# A nanobody against a bacterial large polyvalent protein-associated domain

The target is a large polyvalent protein-associated domain-containing protein from bacteria, possibly just one domain of it.

Target sequence: MLTFEKVLEVFGDYLQQDPLYEVITTSHGYTLMAWEPRRNDWYKARYMETPEILMDSLLDTYANFMEDQITDNERDLTEQETDEIKRQCDLLRAKCMSK

Starting nanobody, numbered sequentially along the chain: EVQLVESGGGLVQPGRSLTLSCAASGFTITSYIIGWYRQAPGKQRELVAAITLVTTNIIDSVRGRFTISRDNAKNSIYLQMNSLRPEDTALYYCARKEDIYEDPSDVEYWGQGTQVTVSS

Folding the sequences together gives this model.
Amino acid sequence: MLTFEKVLEVFGDYLQQDPLYEVITTSHGYTLMAWEPRRNDWYKARYMETPEILMDSLLDTYANFMEDQITDNERDLTEQETDEIKRQCDLLRAKCMSK
Amino acid sequence: EVQLVESGGGLVQPGRSLTLSCAASGFTITSYIIGWYRQAPGKQRELVAAITLVTTNIIDSVRGRFTISRDNAKNSIYLQMNSLRPEDTALYYCARKEDIYEDPSDVEYWGQGTQVTVSS
């Protein structure tokens, strides 16, 4: 069974590197926070109801992070680059689902 | 200029299928979240399905009946609707989203909509 702790373990290194997202605990549980650099402020908070929702959310933010690192936001991904990001996301998902 | 154009709606009998298409221009669909919404008369617009580069999200009431997909070469998103029911009757919209859970009032880019009517 997937747990929040497992997801945070698997995504730990990524979360230390990505300045745009942070996972925090609140009185309601885990919350994913998004940062807007142009405003120097947080612009949204999303309650993570289940570990599966957190995993999918972090897969999406990880994919965006990788795209930014690869393209420097100056071009679109190539098909090969897109496939590589998908492969890396599949590996992260598999790590979350392993015992 | 960002544009989203829906097509594929129509009048069908219950139990039949439709495929909706959303052709996007002015941006690359793999760089954004694309969602399908529907709005029945007198109801609020609701998210039906969303697709990102690496995930999909489909609401429970249509899970197993509806499938979202994309064709990157055509810069297009599709909603396959199987086993249609009268309660699926609605105006269906394609939208470019910043986040899957974004409130519809915060969505900036909408298509004009395509009507799906499921009736005997």
């Amino acid at each position: 069974m997937l747990t929040f702790e497992k997801v945070l373990e698997v995504f730990g290194d990524y979360l230390q590197q990505d300045p745009l997202y942070e996972v925090i605990t609140t009185s309601h549980g885990y919350t994913l926070m998004a940062w807007e650099p142009r405003r120097n402020d947080w612009y949204k908070a999303r309650y993570m109801e289940t570990p599966e929702i957190l995993m999918d959310s972090l897969l999406d933010t990880y994919a965006n992070f990788m795209e930014d690192q690869i393209t420097d936001n100056e071009r679109d991904l190539t098909e090969q680059e897109t496939d590589e990001i998908k492969r890396q996301c599949d590996l992260l998902r598999a790590k979350c689902m392993s015992k | 200029e960002v544009q989203l154009v829906e097509s594929g709606g129509g009048l069908v009998q219950p139990g039949r299928s439709l495929t909706l298409s959303c052709a996007a221009s002015g941006f690359t669909i793999t760089s954004y979240i694309i969602g399908w919404y529907r709005q029945a008369p007198g109801k609020q617009r609701e998210l039906v399905a969303a697709i990102t580069l690496v995930t999909t999200n489909i609401i429970d009431s249509v899970r197993g009946r509806f499938t979202i997909s994309r064709d990157n070469a055509k810069n297009s998103i599709y909603l396959q609707m199987n086993s249609l029911r009268p309660e699926d009757t609605a105006l269906y919209y394609c939208a470019r989203k910043e986040d899957i859970y974004e409130d519809p009032s915060d969505v900036e880019y909408w298509g004009q909509g395509t009507q799906v009517t499921v009736s005997s």

Nothing here is measured in a lab: the structures are computed, and each outcome is judged from the predicted interface.

## The CDR loops against the target's helices and strand

What happens with L53->Y, when the binder's L53, in CDR2, rests against the target's helical residues T82, I85 and K86? The modelled interface deteriorates sharply, and the nanobody can no longer be placed on the target with confidence. That leaves no new contacts to inspect, but a rigid aromatic ring may not fit where the smaller leucine lies. The starting design remains the parent sequence, the best so far and the base for the next step.

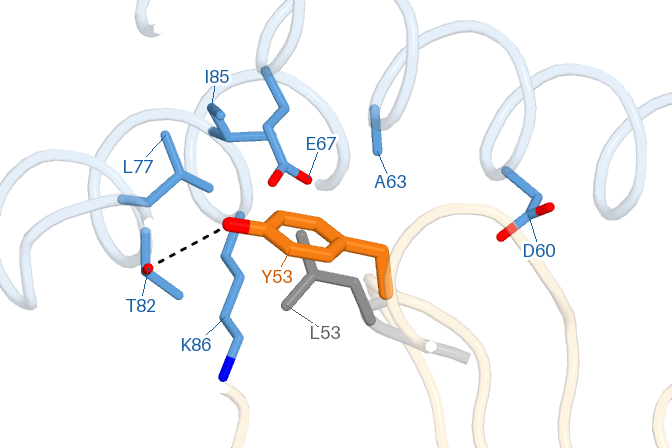
L53->Y near the target's T82, I85 and K86, with the old side chain in gray, the new one in orange and target residues in blue. In every panel, a dashed line is a polar contact in that particular model; the text follows the consensus of the predictions, so the two can differ.

How about S31->D + D99->N? The binder's S31, in CDR1, only grazes the target's E67 and D76, while D99, in CDR3, forms a salt bridge with the target's K44. The pair comes out behind in the prediction, with no reliable pose. Bringing a negative charge near two acids could be costly, as could neutralizing half of a salt bridge, and this step cannot separate the two.

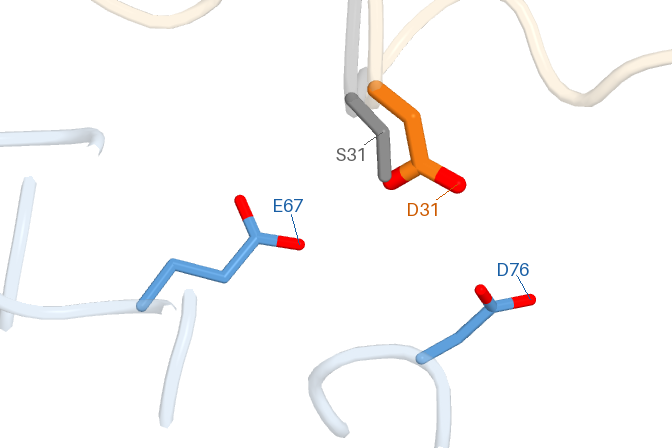
S31->D beside the target's E67 and D76.

And if that aspartate, the partner of the target's K44, changes alone through D99->P? This variant falls far behind the parent sequence in the prediction, and its placement is uncertain. Proline removes the charge and restricts the backbone, so it may distort CDR3 while offering little in return.

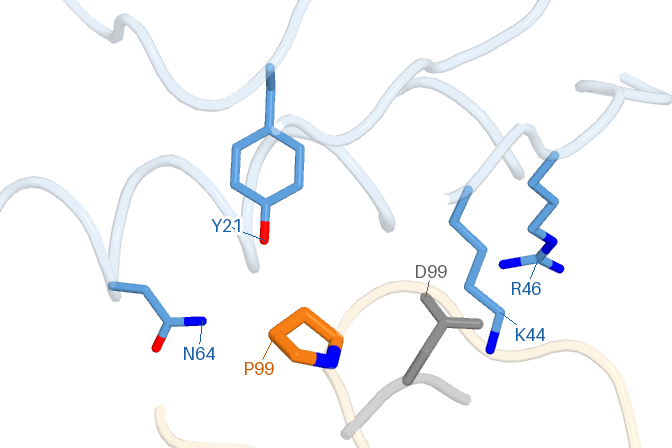
D99->P with the target's Y21, K44, R46 and N64.

What would you expect from T55->R? In CDR2, the binder's T55 lies against the target's D56 and D60 and hydrogen-bonds to D60. The modelled interface deteriorates, and no dependable pose emerges. Arginine complements those acids in charge, but it probably cannot reproduce the close fit of a short side chain bearing a hydroxyl.

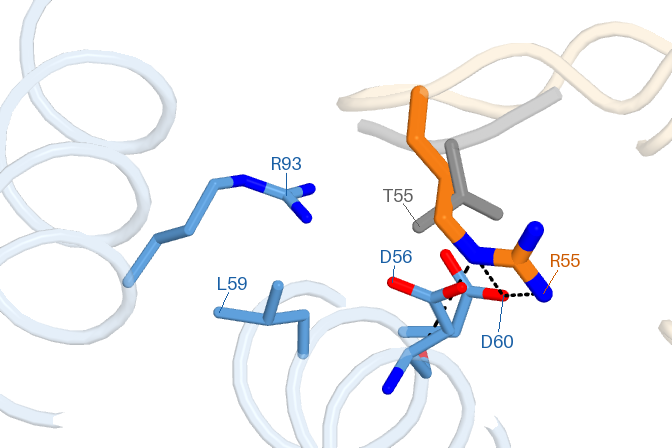
T55->R among the target's D56, L59, D60 and R93.

What does T52->R + Y101->Q do? The binder's T52 touches and hydrogen-bonds to the target's D60, and Y101, in CDR3, leans on the target's R46. The prediction puts the pair far behind, unable to settle on a complex. Crowding near D60 and the loss of an aromatic face against R46 are both plausible causes, though neither is isolated.

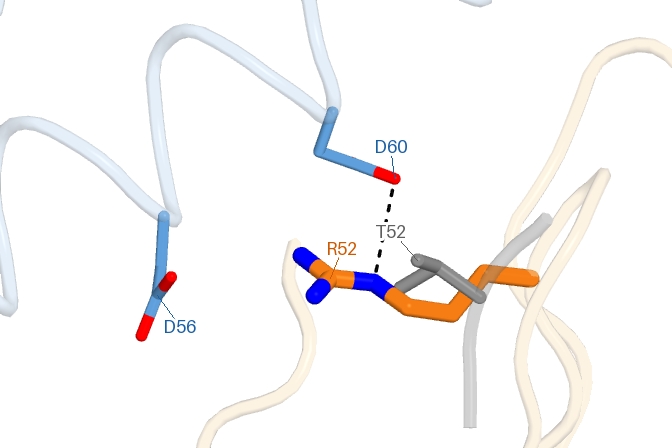
T52->R next to the target's D56 and D60.

Where does D99->W lead, exchanging the binder's salt bridge to the target's K44 for a large aromatic ring? The modelled interface improves greatly, and this variant becomes the parent sequence. W99 lies against the target's R46 and M48 and donates a hydrogen bond to its S57.

The pose shifts too. The binder's Y101 now touches and hydrogen-bonds to the target's D56, and the binder's D103 gains a salt bridge with R46. Meanwhile the target's D60 loses its hydrogen bonds from the binder's T52 and T55 and its contact with V54. Tryptophan probably succeeds by supplying both a broad surface and a hydrogen-bond donor, a combination that neither asparagine nor proline offers.

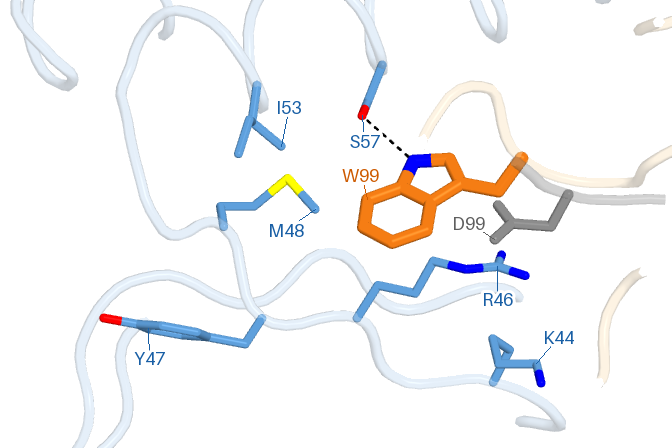
D99->W with the target's K44, R46, M48 and S57.

## CDR3 beside the target's K44 and R46

What follows from D103->R, given that the binder's D103 now forms salt bridges with the target's K44 and R46? The variant comes out far behind in the prediction. R103 finds no lasting contact, and two hydrogen bonds disappear: binder T28 to target D76, and binder W99 to target S57. Reversing the charge beside two basic residues likely turns attraction into repulsion.

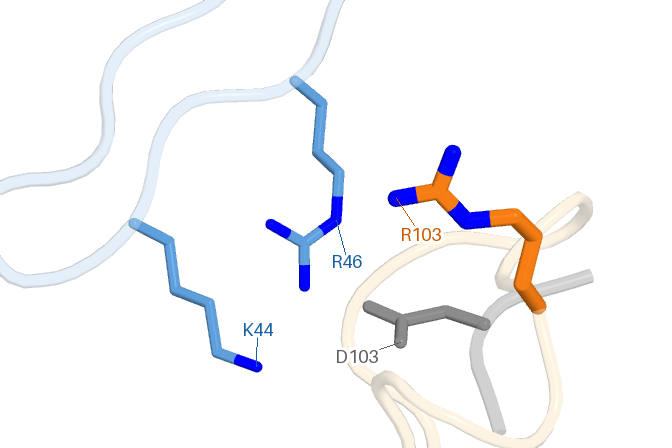
D103->R beside the target's K44 and R46.

The binder's S105 only brushes the target's K44, so what do you make of S105->I? The modelled interface deteriorates. I105 has no steady partner, although the binder's T52 and T55 recover their hydrogen bonds to the target's D60. The contacts do not readily explain the result; perhaps a branched hydrophobic group is ill suited to this polar edge.

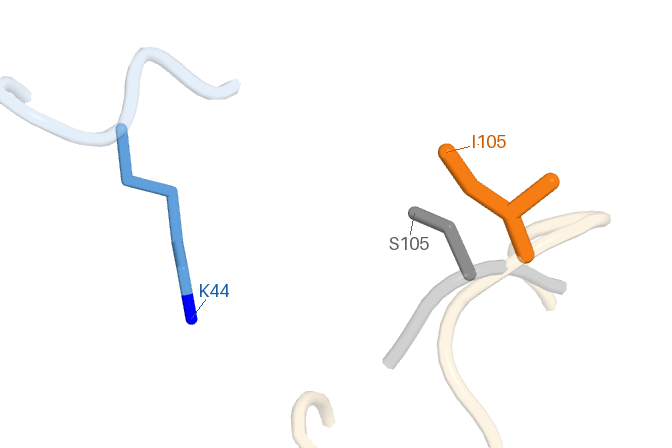
S105->I near the target's K44.

## Nonpolar contacts in CDR2 and CDR3

How does V54->A fare? The binder's V54 sits among the target's L59, A63, K86 and C89, with a backbone hydrogen bond to R93. The prediction places the alanine variant far behind. A54 keeps L59, C89 and the backbone bond but loses A63 and K86. Other contacts rearrange: the binder's L53 moves from the target's T82 to I85, and W99 loses its bond to the target's S57. Valine's two extra methyl groups probably fill space between the helices that alanine leaves empty.

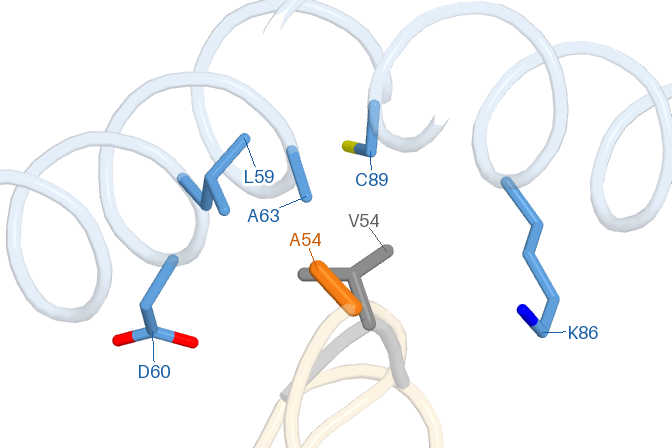
V54->A among the target's L59, D60, A63, K86 and C89.

What about W99->S, at a tryptophan that touches the target's R46 and M48 and hydrogen-bonds to S57? The modelled interface deteriorates markedly. S99 makes a hydrogen bond to R46, but the ring's contacts are gone, and the binder's framework residue R70 ends up near the target's K86, another positive charge. A small polar group apparently cannot replace the surface that tryptophan covers.

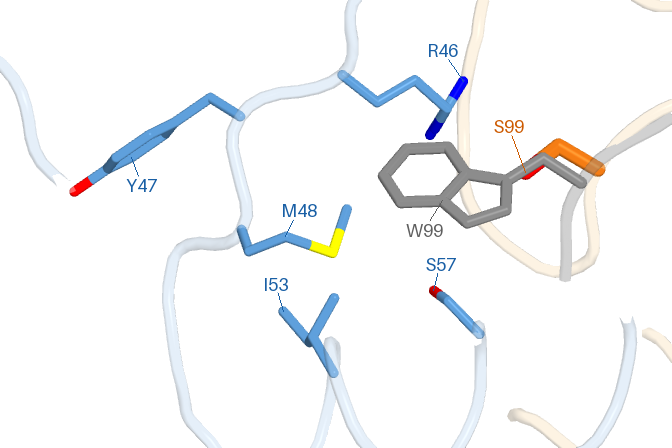
W99->S with the target's R46, M48, I53 and S57.

What comes of changing both loops with V54->K + Y101->T? The binder's V54 nestles among the target's L59, A63, K86 and C89, while Y101 contacts the target's I53 and D56 and hydrogen-bonds to the latter. Together the mutations land far behind in the prediction, with no trustworthy pose. Lysine may force a charge into a largely nonpolar site, and threonine may lack tyrosine's reach, but their shares of the loss are unknown.

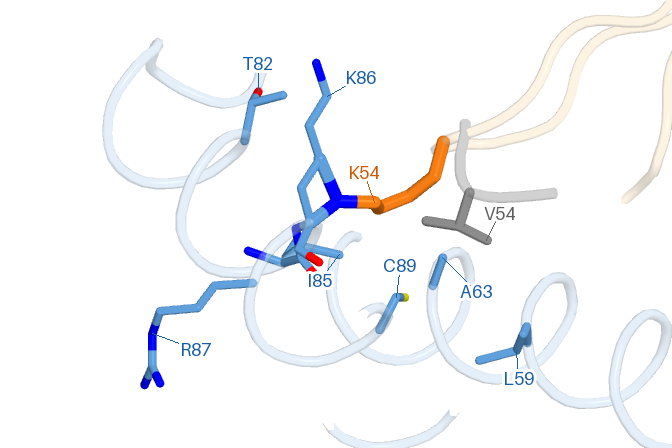
V54->K near the target's L59, A63, K86 and C89.

## Charged and polar positions across the loops

Where would you place W99->D + D103->P? The binder's W99 engages the target's R46, M48 and S57, and D103 pairs with the target's K44 and R46. The modelled interface deteriorates severely. D99 hardly reaches K44, and P103 holds no stable contact. The pose shifts, parting the binder's Y101 from the target's D56 while T52 and T55 bond to the target's D60 again. Restoring those CDR2 bonds seems insufficient to offset so much disruption in CDR3.

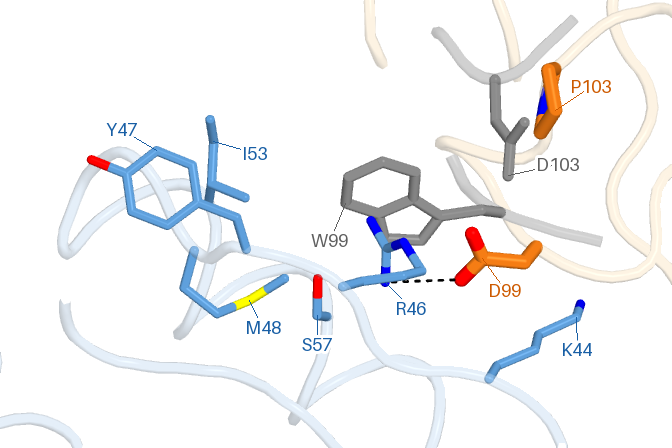
W99->D + D103->P with the target's K44, R46, M48 and S57.

What is your guess for D106->Y, at a CDR3 aspartate that makes only glancing contact with the target's R46? It comes out far behind in the prediction, and the complex has no well-defined arrangement. So faint a contact does not explain so large a loss. D106 may support the loop's shape or add useful negative charge near the basic strand, or tyrosine may simply be too bulky.

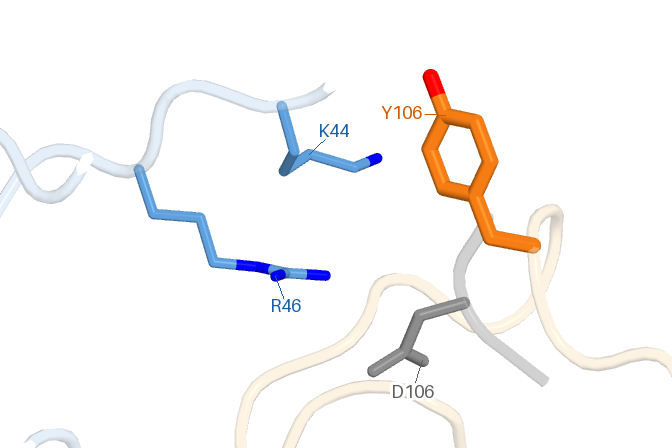
D106->Y, laid onto the parent sequence's pose, near the target's K44 and R46.

How does S31->L + E98->D turn out? The binder's S31 now hydrogen-bonds to the target's E67, and E98, in CDR3, scarcely meets the target's R46. The modelled interface improves, and both mutations join the parent sequence. L31 lies against the target's A63, E67 and L77. D98 forms salt bridges with K44 and R46, plus a backbone hydrogen bond to R46.

Among other changes, the binder's S105 gains a backbone hydrogen bond to K44, while V54 loses contact with the target's L59 and A63. Leucine plausibly covers a nonpolar patch, and the shorter acid may position its charge better, but neither mutation can take the credit alone.

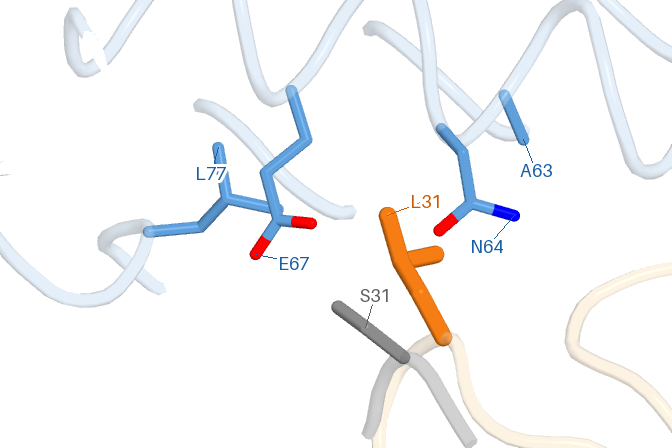
S31->L among the target's A63, N64, E67 and L77.

What does removing a methyl group do in T52->S, now that the binder's T52 only skims the target's D60? The variant comes out ahead in the prediction and becomes the parent sequence. S52 hydrogen-bonds to D60, V54 settles against the target's L59 and D60, and T55 also reaches L59. Some contacts are given up, including binder T30 with target T82 and binder I33 with D60. The smaller side chain may let CDR2 sit closer to the helix while keeping a hydroxyl for bonding.

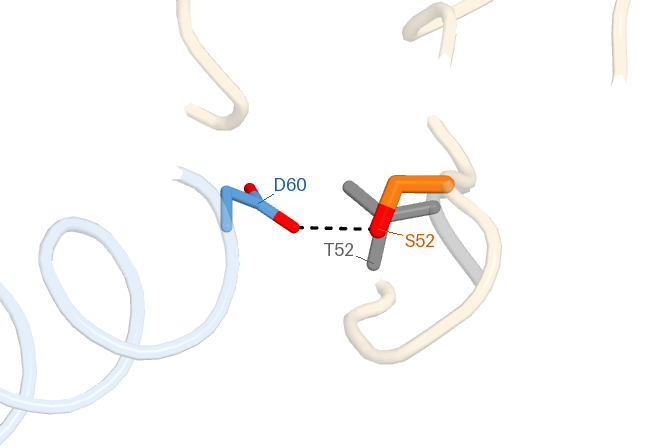
T52->S beside the target's D60.

And S105->D, where the binder's serine hydrogen-bonds to the target's K44 through both backbone and side chain? The modelled interface is essentially unchanged, so the parent sequence keeps serine. D105 retains the backbone bond but makes no salt bridge. Taken with the earlier isoleucine result, this suggests that a small polar residue suits the position and that charge adds little.

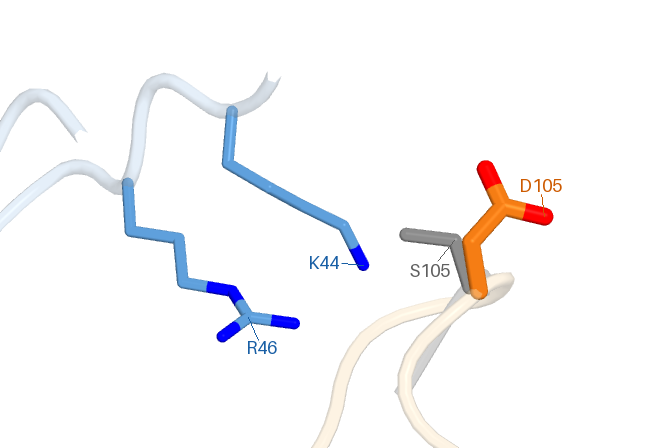
S105->D near the target's K44 and R46.

## The interface as a whole

The best design carries S31->L + T52->S + E98->D + D99->W. It comes out far ahead of the start in the prediction, and its interface is modelled with confidence.

Its sequence is: EVQLVESGGGLVQPGRSLTLSCAASGFTITLYIIGWYRQAPGKQRELVAAISLVTTNIIDSVRGRFTISRDNAKNSIYLQMNSLRPEDTALYYCARKDWIYEDPSDVEYWGQGTQVTVSS

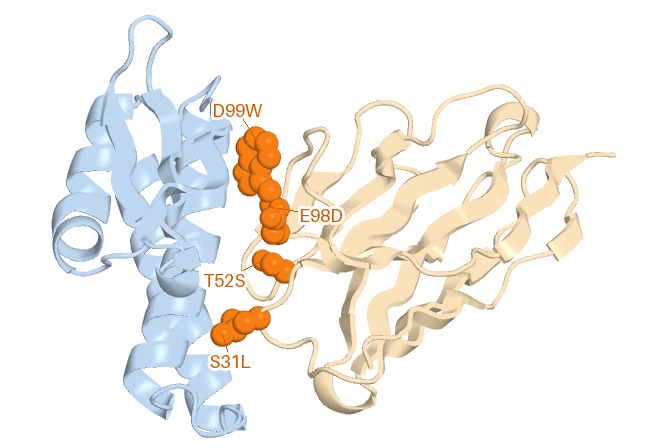
The whole final complex, with the target in pale blue, the binder in pale orange and the side chains that differ from the start as orange spheres.

So what does this target want from a binder? Along its helices, the predictions favor aliphatic side chains of the proper size: leucine at binder position 53 against the target's T82 and K86, and valine at 54 among L59, A63, K86 and C89. Short hydroxyl-bearing residues, the binder's S52 and T55, suit the target's D60. Leucine at 31 covers the target's A63, E67 and L77, though its benefit is seen only together with D98.

In CDR3, the predictions favor tryptophan at 99 against the target's R46, M48 and S57, with Y101 reaching the target's I53 and D56. Aspartates at 98 and 103 complement the strand bearing K44 and R46, and a small polar residue at 105 bonds to K44.

They disfavor long basic side chains in CDR2, tyrosine at 53, alanine at 54, small residues or proline at 99, positive charge at 103 and isoleucine at 105. They also favor keeping D106 over tyrosine, a reminder that a position with little direct contact can still matter to the modelled interface.